Target, the two component regulator propeller from Phocaeicola coprocola (possibly a single domain of it): MYIIFILWGCGEKEKTGNLGETKLYFDERLSSISADGDSAFWIGSEAGDIWYMKQRRLQPYNIGADRIYKVVTDSVLSDVRICWIGIRNSGLQKWALGEENVRLVEKYPICNKGCNYSVYDILLTDKKVYVATSQGLYAMSHSEKDSLKLIFLQITVKLHVPVSRLS

Starting binder, a 117-residue nanobody: QVQLQESGGGLVQPGGSLRLSCAASGFTLGDGPNRWYRQAPGEEREFVAFISASGDLINYADSVKGRFTISRDNGKNTLYLQMNSLKPEDTAVYFCVARISDFSLSWGQGTQVTVSS

The site combines target strand residues, including Asp49, Trp51, Leu58, Pro60 and Trp95, with loops that include Leu24 to Glu28 and Asn62 to Arg67. Numbering is sequential along each chain and follows no antibody scheme. All structures and effects on binding are computed, not measured. Each mutant is made from and compared with the baseline, the best design so far.

The first mutant is p.Asn59Leu + p.Phe103Trp. Framework-adjacent Asn59, in CDR2, hydrogen-bonds to the backbone of target Ile63 and Gly64, while CDR3 Phe103 rests against target Phe26 and Leu58 and pairs backbones with Asp27. The predicted interface is far less stable, and no reliable binding mode emerges. Leucine cannot make the amide's hydrogen bonds and tryptophan may be too bulky, but their effects cannot be separated.

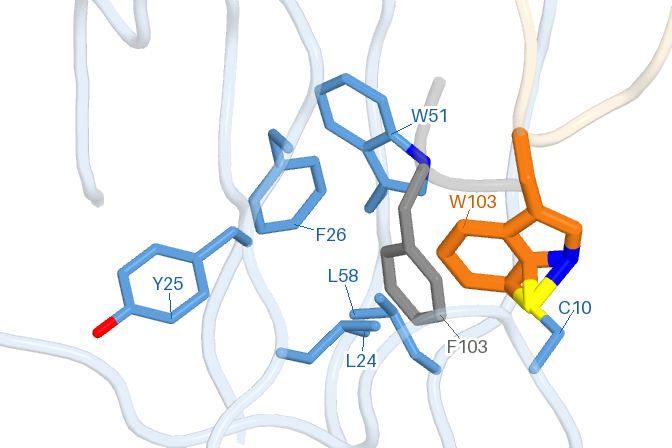
The p.Phe103Trp swap near target Phe26, Trp51 and Leu58, with the old side chain gray, the new one orange and target residues blue. Here and below, any dashes link polar atoms that lie close in one sampled model; the description keeps to bonds found in a majority of the models.

In p.Arg35Lys + p.Phe50Leu, the original CDR1 Arg35 forms a salt bridge with target Asp49, and CDR2 Phe50 lies on target Asn62, Ile63 and Gly64. Computed target engagement is greatly reduced, with no dependable placement of the binder. Lysine keeps the charge but has less hydrogen-bonding capacity, and leucine lacks the flat ring; either could matter.

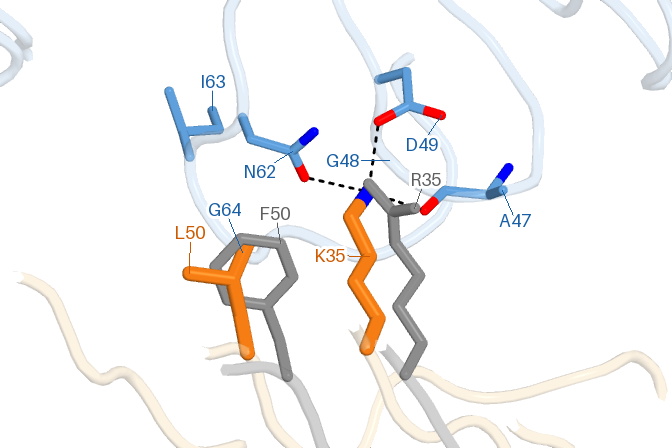
The p.Arg35Lys + p.Phe50Leu swaps, with target Asp49 and Asn62 to Gly64.

The single swap p.Phe103Val removes the ring that touches target Phe26 and Leu58. It leaves a stronger predicted binder and becomes the baseline. Valine gives up Leu58 but keeps Phe26 and the backbone bond to Asp27. A compact hydrophobic side chain may let this backbone pairing settle more easily.

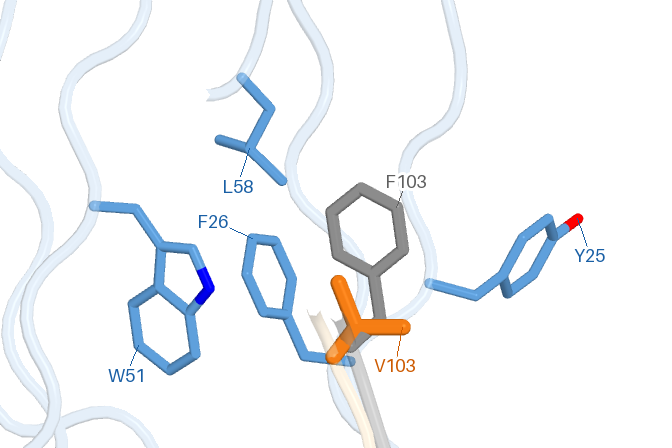
The p.Phe103Val swap beside target Tyr25, Phe26, Trp51 and Leu58.

Next, p.Val103Ala + p.Leu105Asn shortens that valine and replaces the CDR3 leucine lying against target Glu28. The modelled interface is much less stable. Ala103 still touches Phe26 but loses the backbone pairing, and Asn105 hydrogen-bonds to target Asp27, Glu28 and Asp49. Binder Arg99 loses its salt bridge to Glu28, and binder Tyr37 its bond to target Ala65. The new polar contacts appear to be poor compensation.

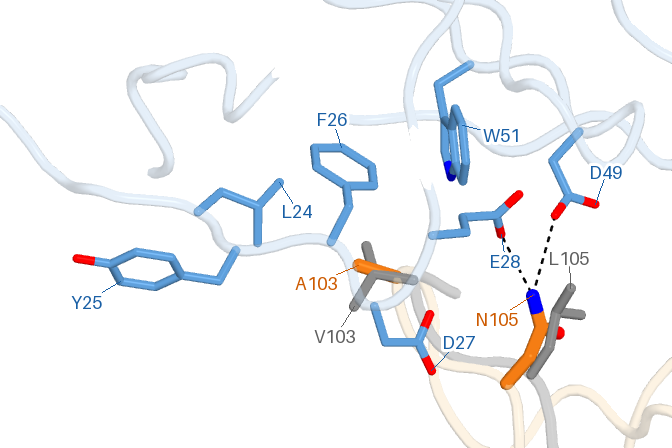
The p.Val103Ala + p.Leu105Asn swaps, with target Phe26, Asp27, Glu28 and Asp49.

Tested alone, p.Phe50Leu takes the aromatic ring off target Asn62 to Gly64. Predicted engagement falls sharply, and the binder cannot be placed with confidence. This swap is therefore damaging by itself, probably because a flat ring covers the exposed backbone around glycine better than a branched chain does.

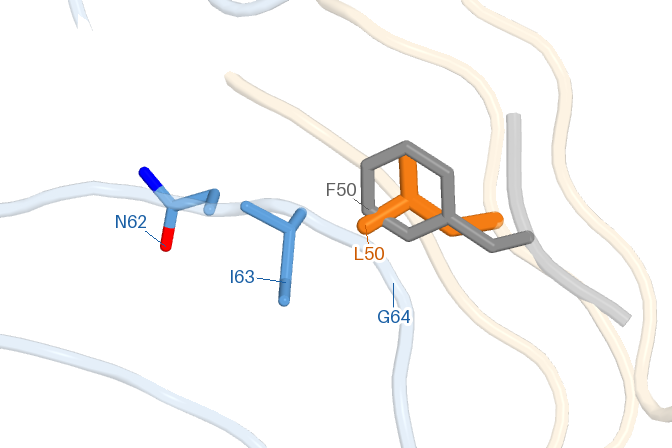
The p.Phe50Leu swap over target Asn62, Ile63 and Gly64.

The mutant p.Leu57Phe + p.Leu105Asn alters CDR2 Leu57, which contacts target Ile63 and Trp95, and the leucine against Glu28. The result is a weaker predicted binder. Phe57 additionally reaches target Val102, and Asn105 bonds to Glu28 and Asp49. However, binder Arg35 loses a bond to target Ala47, Phe50 loses Ile63, and the Arg99 bridge to Glu28 again disappears. Asn105 may compete with Arg99 for that carboxylate.

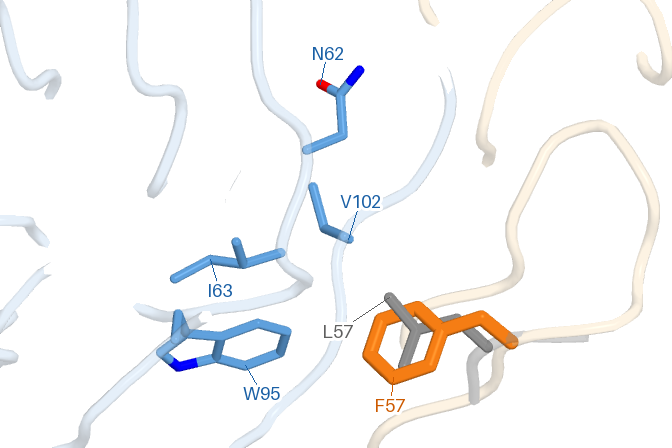
The p.Leu57Phe swap near target Ile63, Trp95 and Val102.

In p.Asp102Tyr + p.Leu105Thr, the outgoing CDR3 aspartate touches target Pro60 and bonds through its backbone to Trp51, while Leu105 covers Glu28. The interface is predicted to be far less stable. Tyr102 keeps the aspartate's contacts, and Thr105 bonds to target Asp27 and Glu28. The contacts do not explain so large a drop, although position 105 has again become polar.

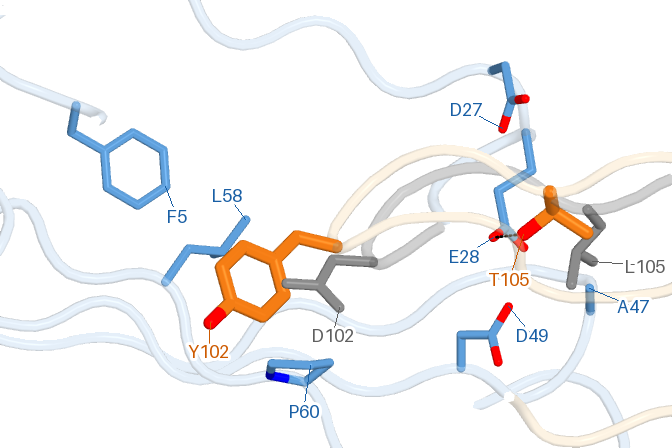
The p.Asp102Tyr + p.Leu105Thr swaps, with target Asp27, Glu28, Leu58 and Pro60.

The pair p.Phe50Leu + p.Ser104Pro replaces the ring on target Asn62 to Gly64 and a CDR3 serine that only grazes target Asp27. Modelled engagement is severely reduced, and no credible complex forms. Leu50 alone has this effect, so little can be inferred about the proline.

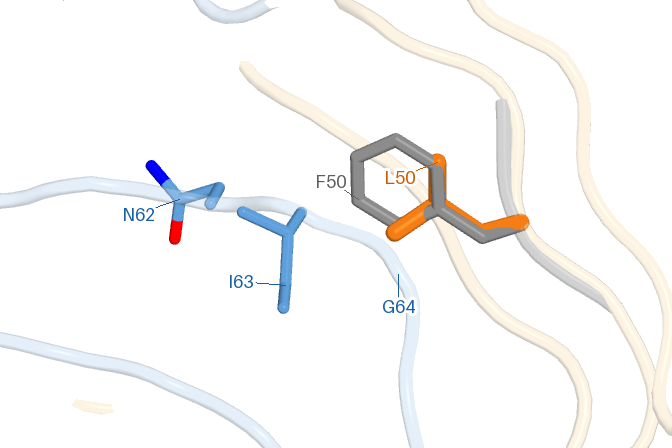
The p.Phe50Leu swap, laid onto the earlier design's pose, with target Asn62, Ile63 and Gly64.

With p.Leu57Tyr + p.Asp102Ile, the residues replaced are the leucine on target Ile63 and Trp95 and the aspartate by target Trp51 and Pro60. The mutant is expected to bind more strongly, and both swaps enter the baseline. Tyr57 keeps the leucine's packing and adds a hydrogen bond to the Ile63 backbone, although binder Phe50 loses Ile63. Ile102 retains the aspartate's contacts and also meets target Trp8. Removing a charge from hydrophobic surroundings plausibly helps, but neither swap is isolated.

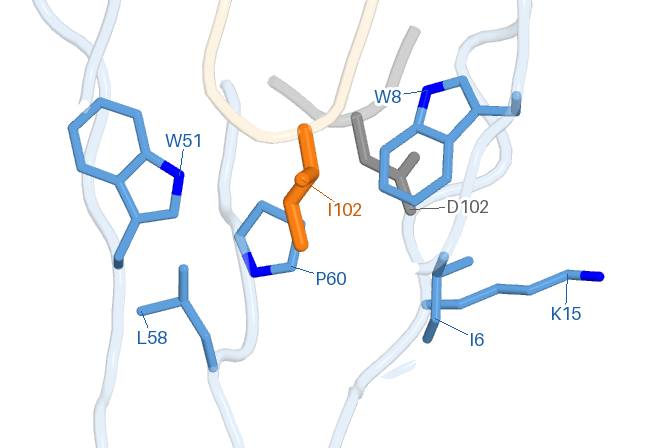
The p.Asp102Ile swap near target Trp8, Trp51, Leu58 and Pro60.

The mutant p.Leu29Thr + p.Leu105Pro changes a CDR1 leucine with no persistent target contact and the leucine on target Glu28. The computed interface is much less stable. Thr29 remains unengaged and Pro105 touches Asp27 and Glu28, but the binder shifts. Its Pro33 leaves target Asn62, Arg35 loses Ala47, and Tyr57 no longer packs against Ile63. Proline may distort CDR3, though a structural role for Leu29 cannot be excluded.

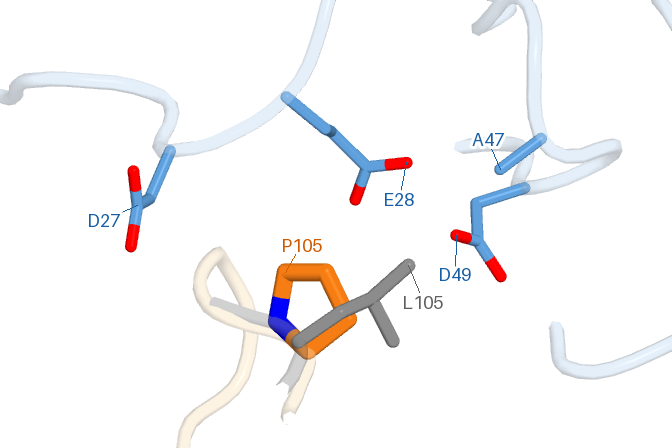
The p.Leu105Pro swap, with target Asp27, Glu28, Ala47 and Asp49.

In p.Ser101His + p.Val103Gln, the original CDR3 serine brushes target Trp8, and the valine sits against Phe26 with its backbone bonded to Asp27. Predicted engagement is reduced. His101 makes no lasting contact, while Gln103 keeps the valine's contacts, reaches target Leu58 and bonds to the Tyr25 backbone. Binder Arg99 loses a hydrogen bond to target Asn62. Burying an amide among hydrophobic residues may cost more than its bond returns.

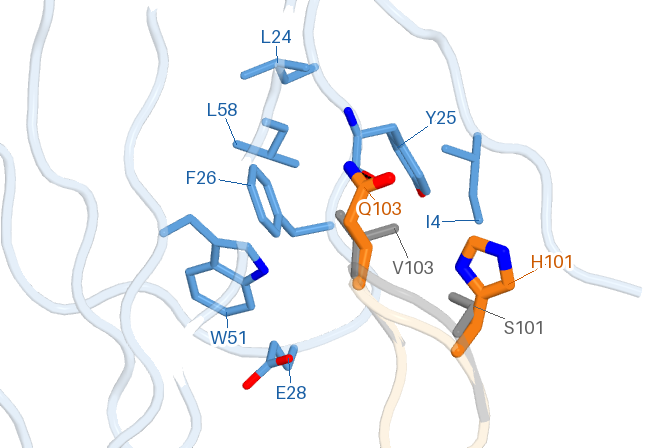
The p.Ser101His + p.Val103Gln swaps, with target Tyr25, Phe26, Trp51 and Leu58.

The mutant p.Ser101Gly + p.Val103Asn replaces the same residues, next to target Trp8 and Phe26. It yields a weaker predicted binder. Gly101 has no stable contact, and Asn103 adds a bond to the Tyr25 backbone while keeping Phe26 and Asp27. This again suggests a nonpolar preference at 103, although both amide mutants also lack Ser101.

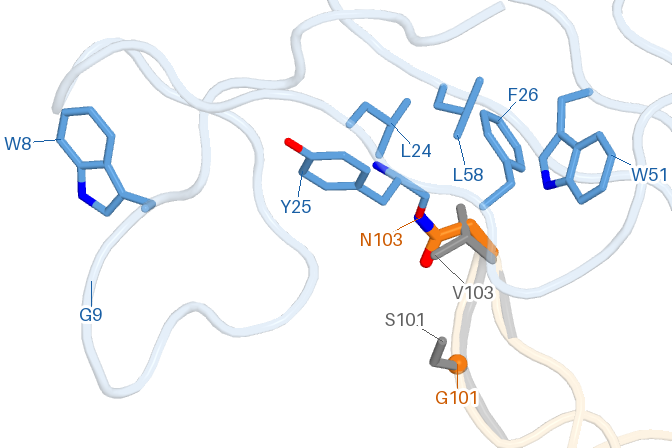
The p.Ser101Gly + p.Val103Asn swaps, with target Trp8, Tyr25 and Phe26.

The swap p.Ser104His enlarges a residue in marginal contact with target Asp27 and Glu28. The modelled interface is about as stable as before, and the baseline is unchanged. His104 touches and hydrogen-bonds to Asp27, while binder Arg99 loses its bond to target Asn62. These changes may offset each other.

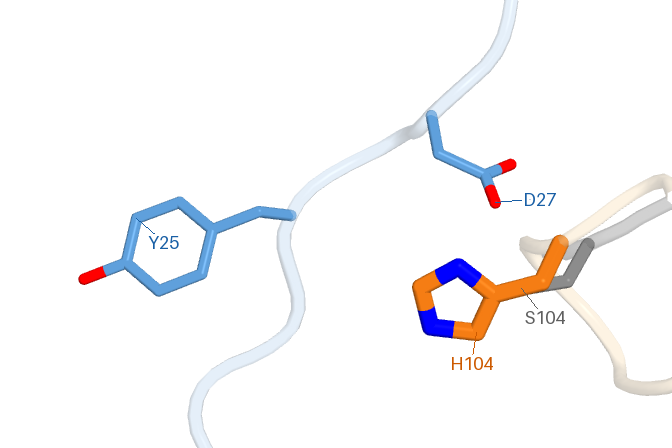
The p.Ser104His swap beside target Tyr25 and Asp27.

Both swaps in p.Asp31Thr + p.Arg35Asn lie in CDR1, where Asp31 has no regular target partner and Arg35 binds target Asp49 and the Ala47 backbone. Computed engagement is reduced. Neither new residue holds a contact, and the Arg99 bond to target Asn62 is lost. Short, neutral asparagine cannot replace the salt bridge, which is the likelier cause.

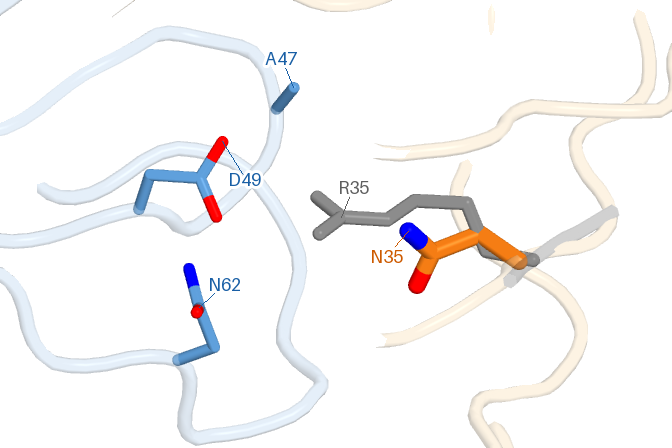
The p.Arg35Asn swap, with target Ala47, Asp49 and Asn62.

The mutant p.Tyr57Leu + p.Val103Leu reverts the tyrosine that engages target Ile63 and Trp95 and lengthens the valine on target Phe26. It gives a stronger predicted binder and becomes the baseline. Leu57 keeps the packing without the hydrogen bond, and Leu103 keeps the valine's contacts. Binder Phe50 regains Ile63, and binder Asn59 gains a bond to the Ile63 backbone and contact with Gly64, although Arg99 loses Asn62. Both aromatics tried at 57 coincide with Phe50 losing Ile63, so leucine may leave its neighbours more room. Leu103 may also contribute.

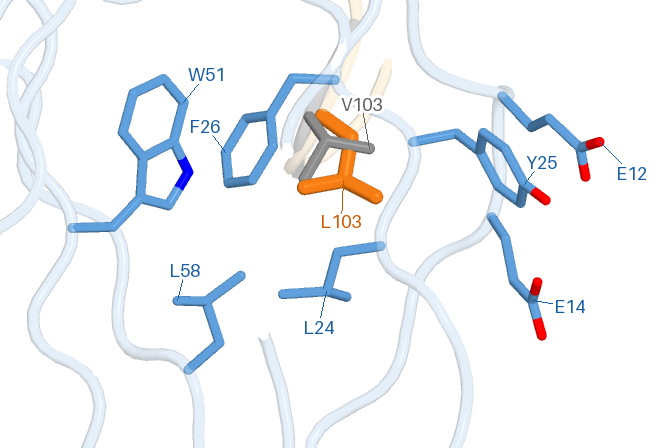
The p.Val103Leu swap near target Tyr25, Phe26, Trp51 and Leu58.

This last mutant is the best overall. It differs from the start by p.Asp102Ile + p.Phe103Leu, is predicted to bind far better, and has a confidently modelled interface.

Final binder: QVQLQESGGGLVQPGGSLRLSCAASGFTLGDGPNRWYRQAPGEEREFVAFISASGDLINYADSVKGRFTISRDNGKNTLYLQMNSLKPEDTAVYFCVARISILSLSWGQGTQVTVSS

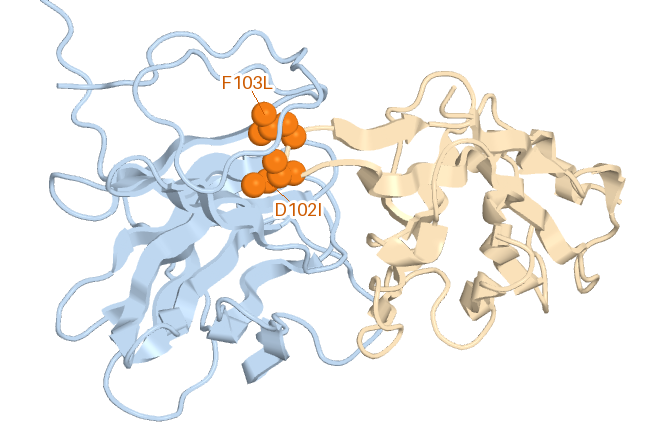
The whole final complex, with the target pale blue, the binder pale orange and side chains that differ from the start as orange spheres.

Against the target's Asn62 to Gly64 loop, the predictions favor a binder with aromatic Phe50, hydrogen-bonding Asn59 and Leu57, which also reaches Trp95. They favor arginines at binder positions 35 and 99 for target Asp49 and Glu28. Binder framework residues Tyr37, Glu44, Phe47 and Asp62 also contact the target but remain untested. In CDR3, the predictions favor medium-sized aliphatic side chains: isoleucine at 102 by target Pro60, leucine or valine at 103 against Phe26 with the backbone bond to Asp27 intact, and leucine at 105 over Glu28. Position 104 tolerates histidine without gain.

Leucine at 50 is the clearest thing to avoid. On evidence from paired swaps only, the predictions also disfavor replacing Arg35 or Asn59, placing alanine, tryptophan or an amide at 103, and placing a polar residue or proline at 105. Extra hydrogen bonds at this site do not reliably improve predicted binding.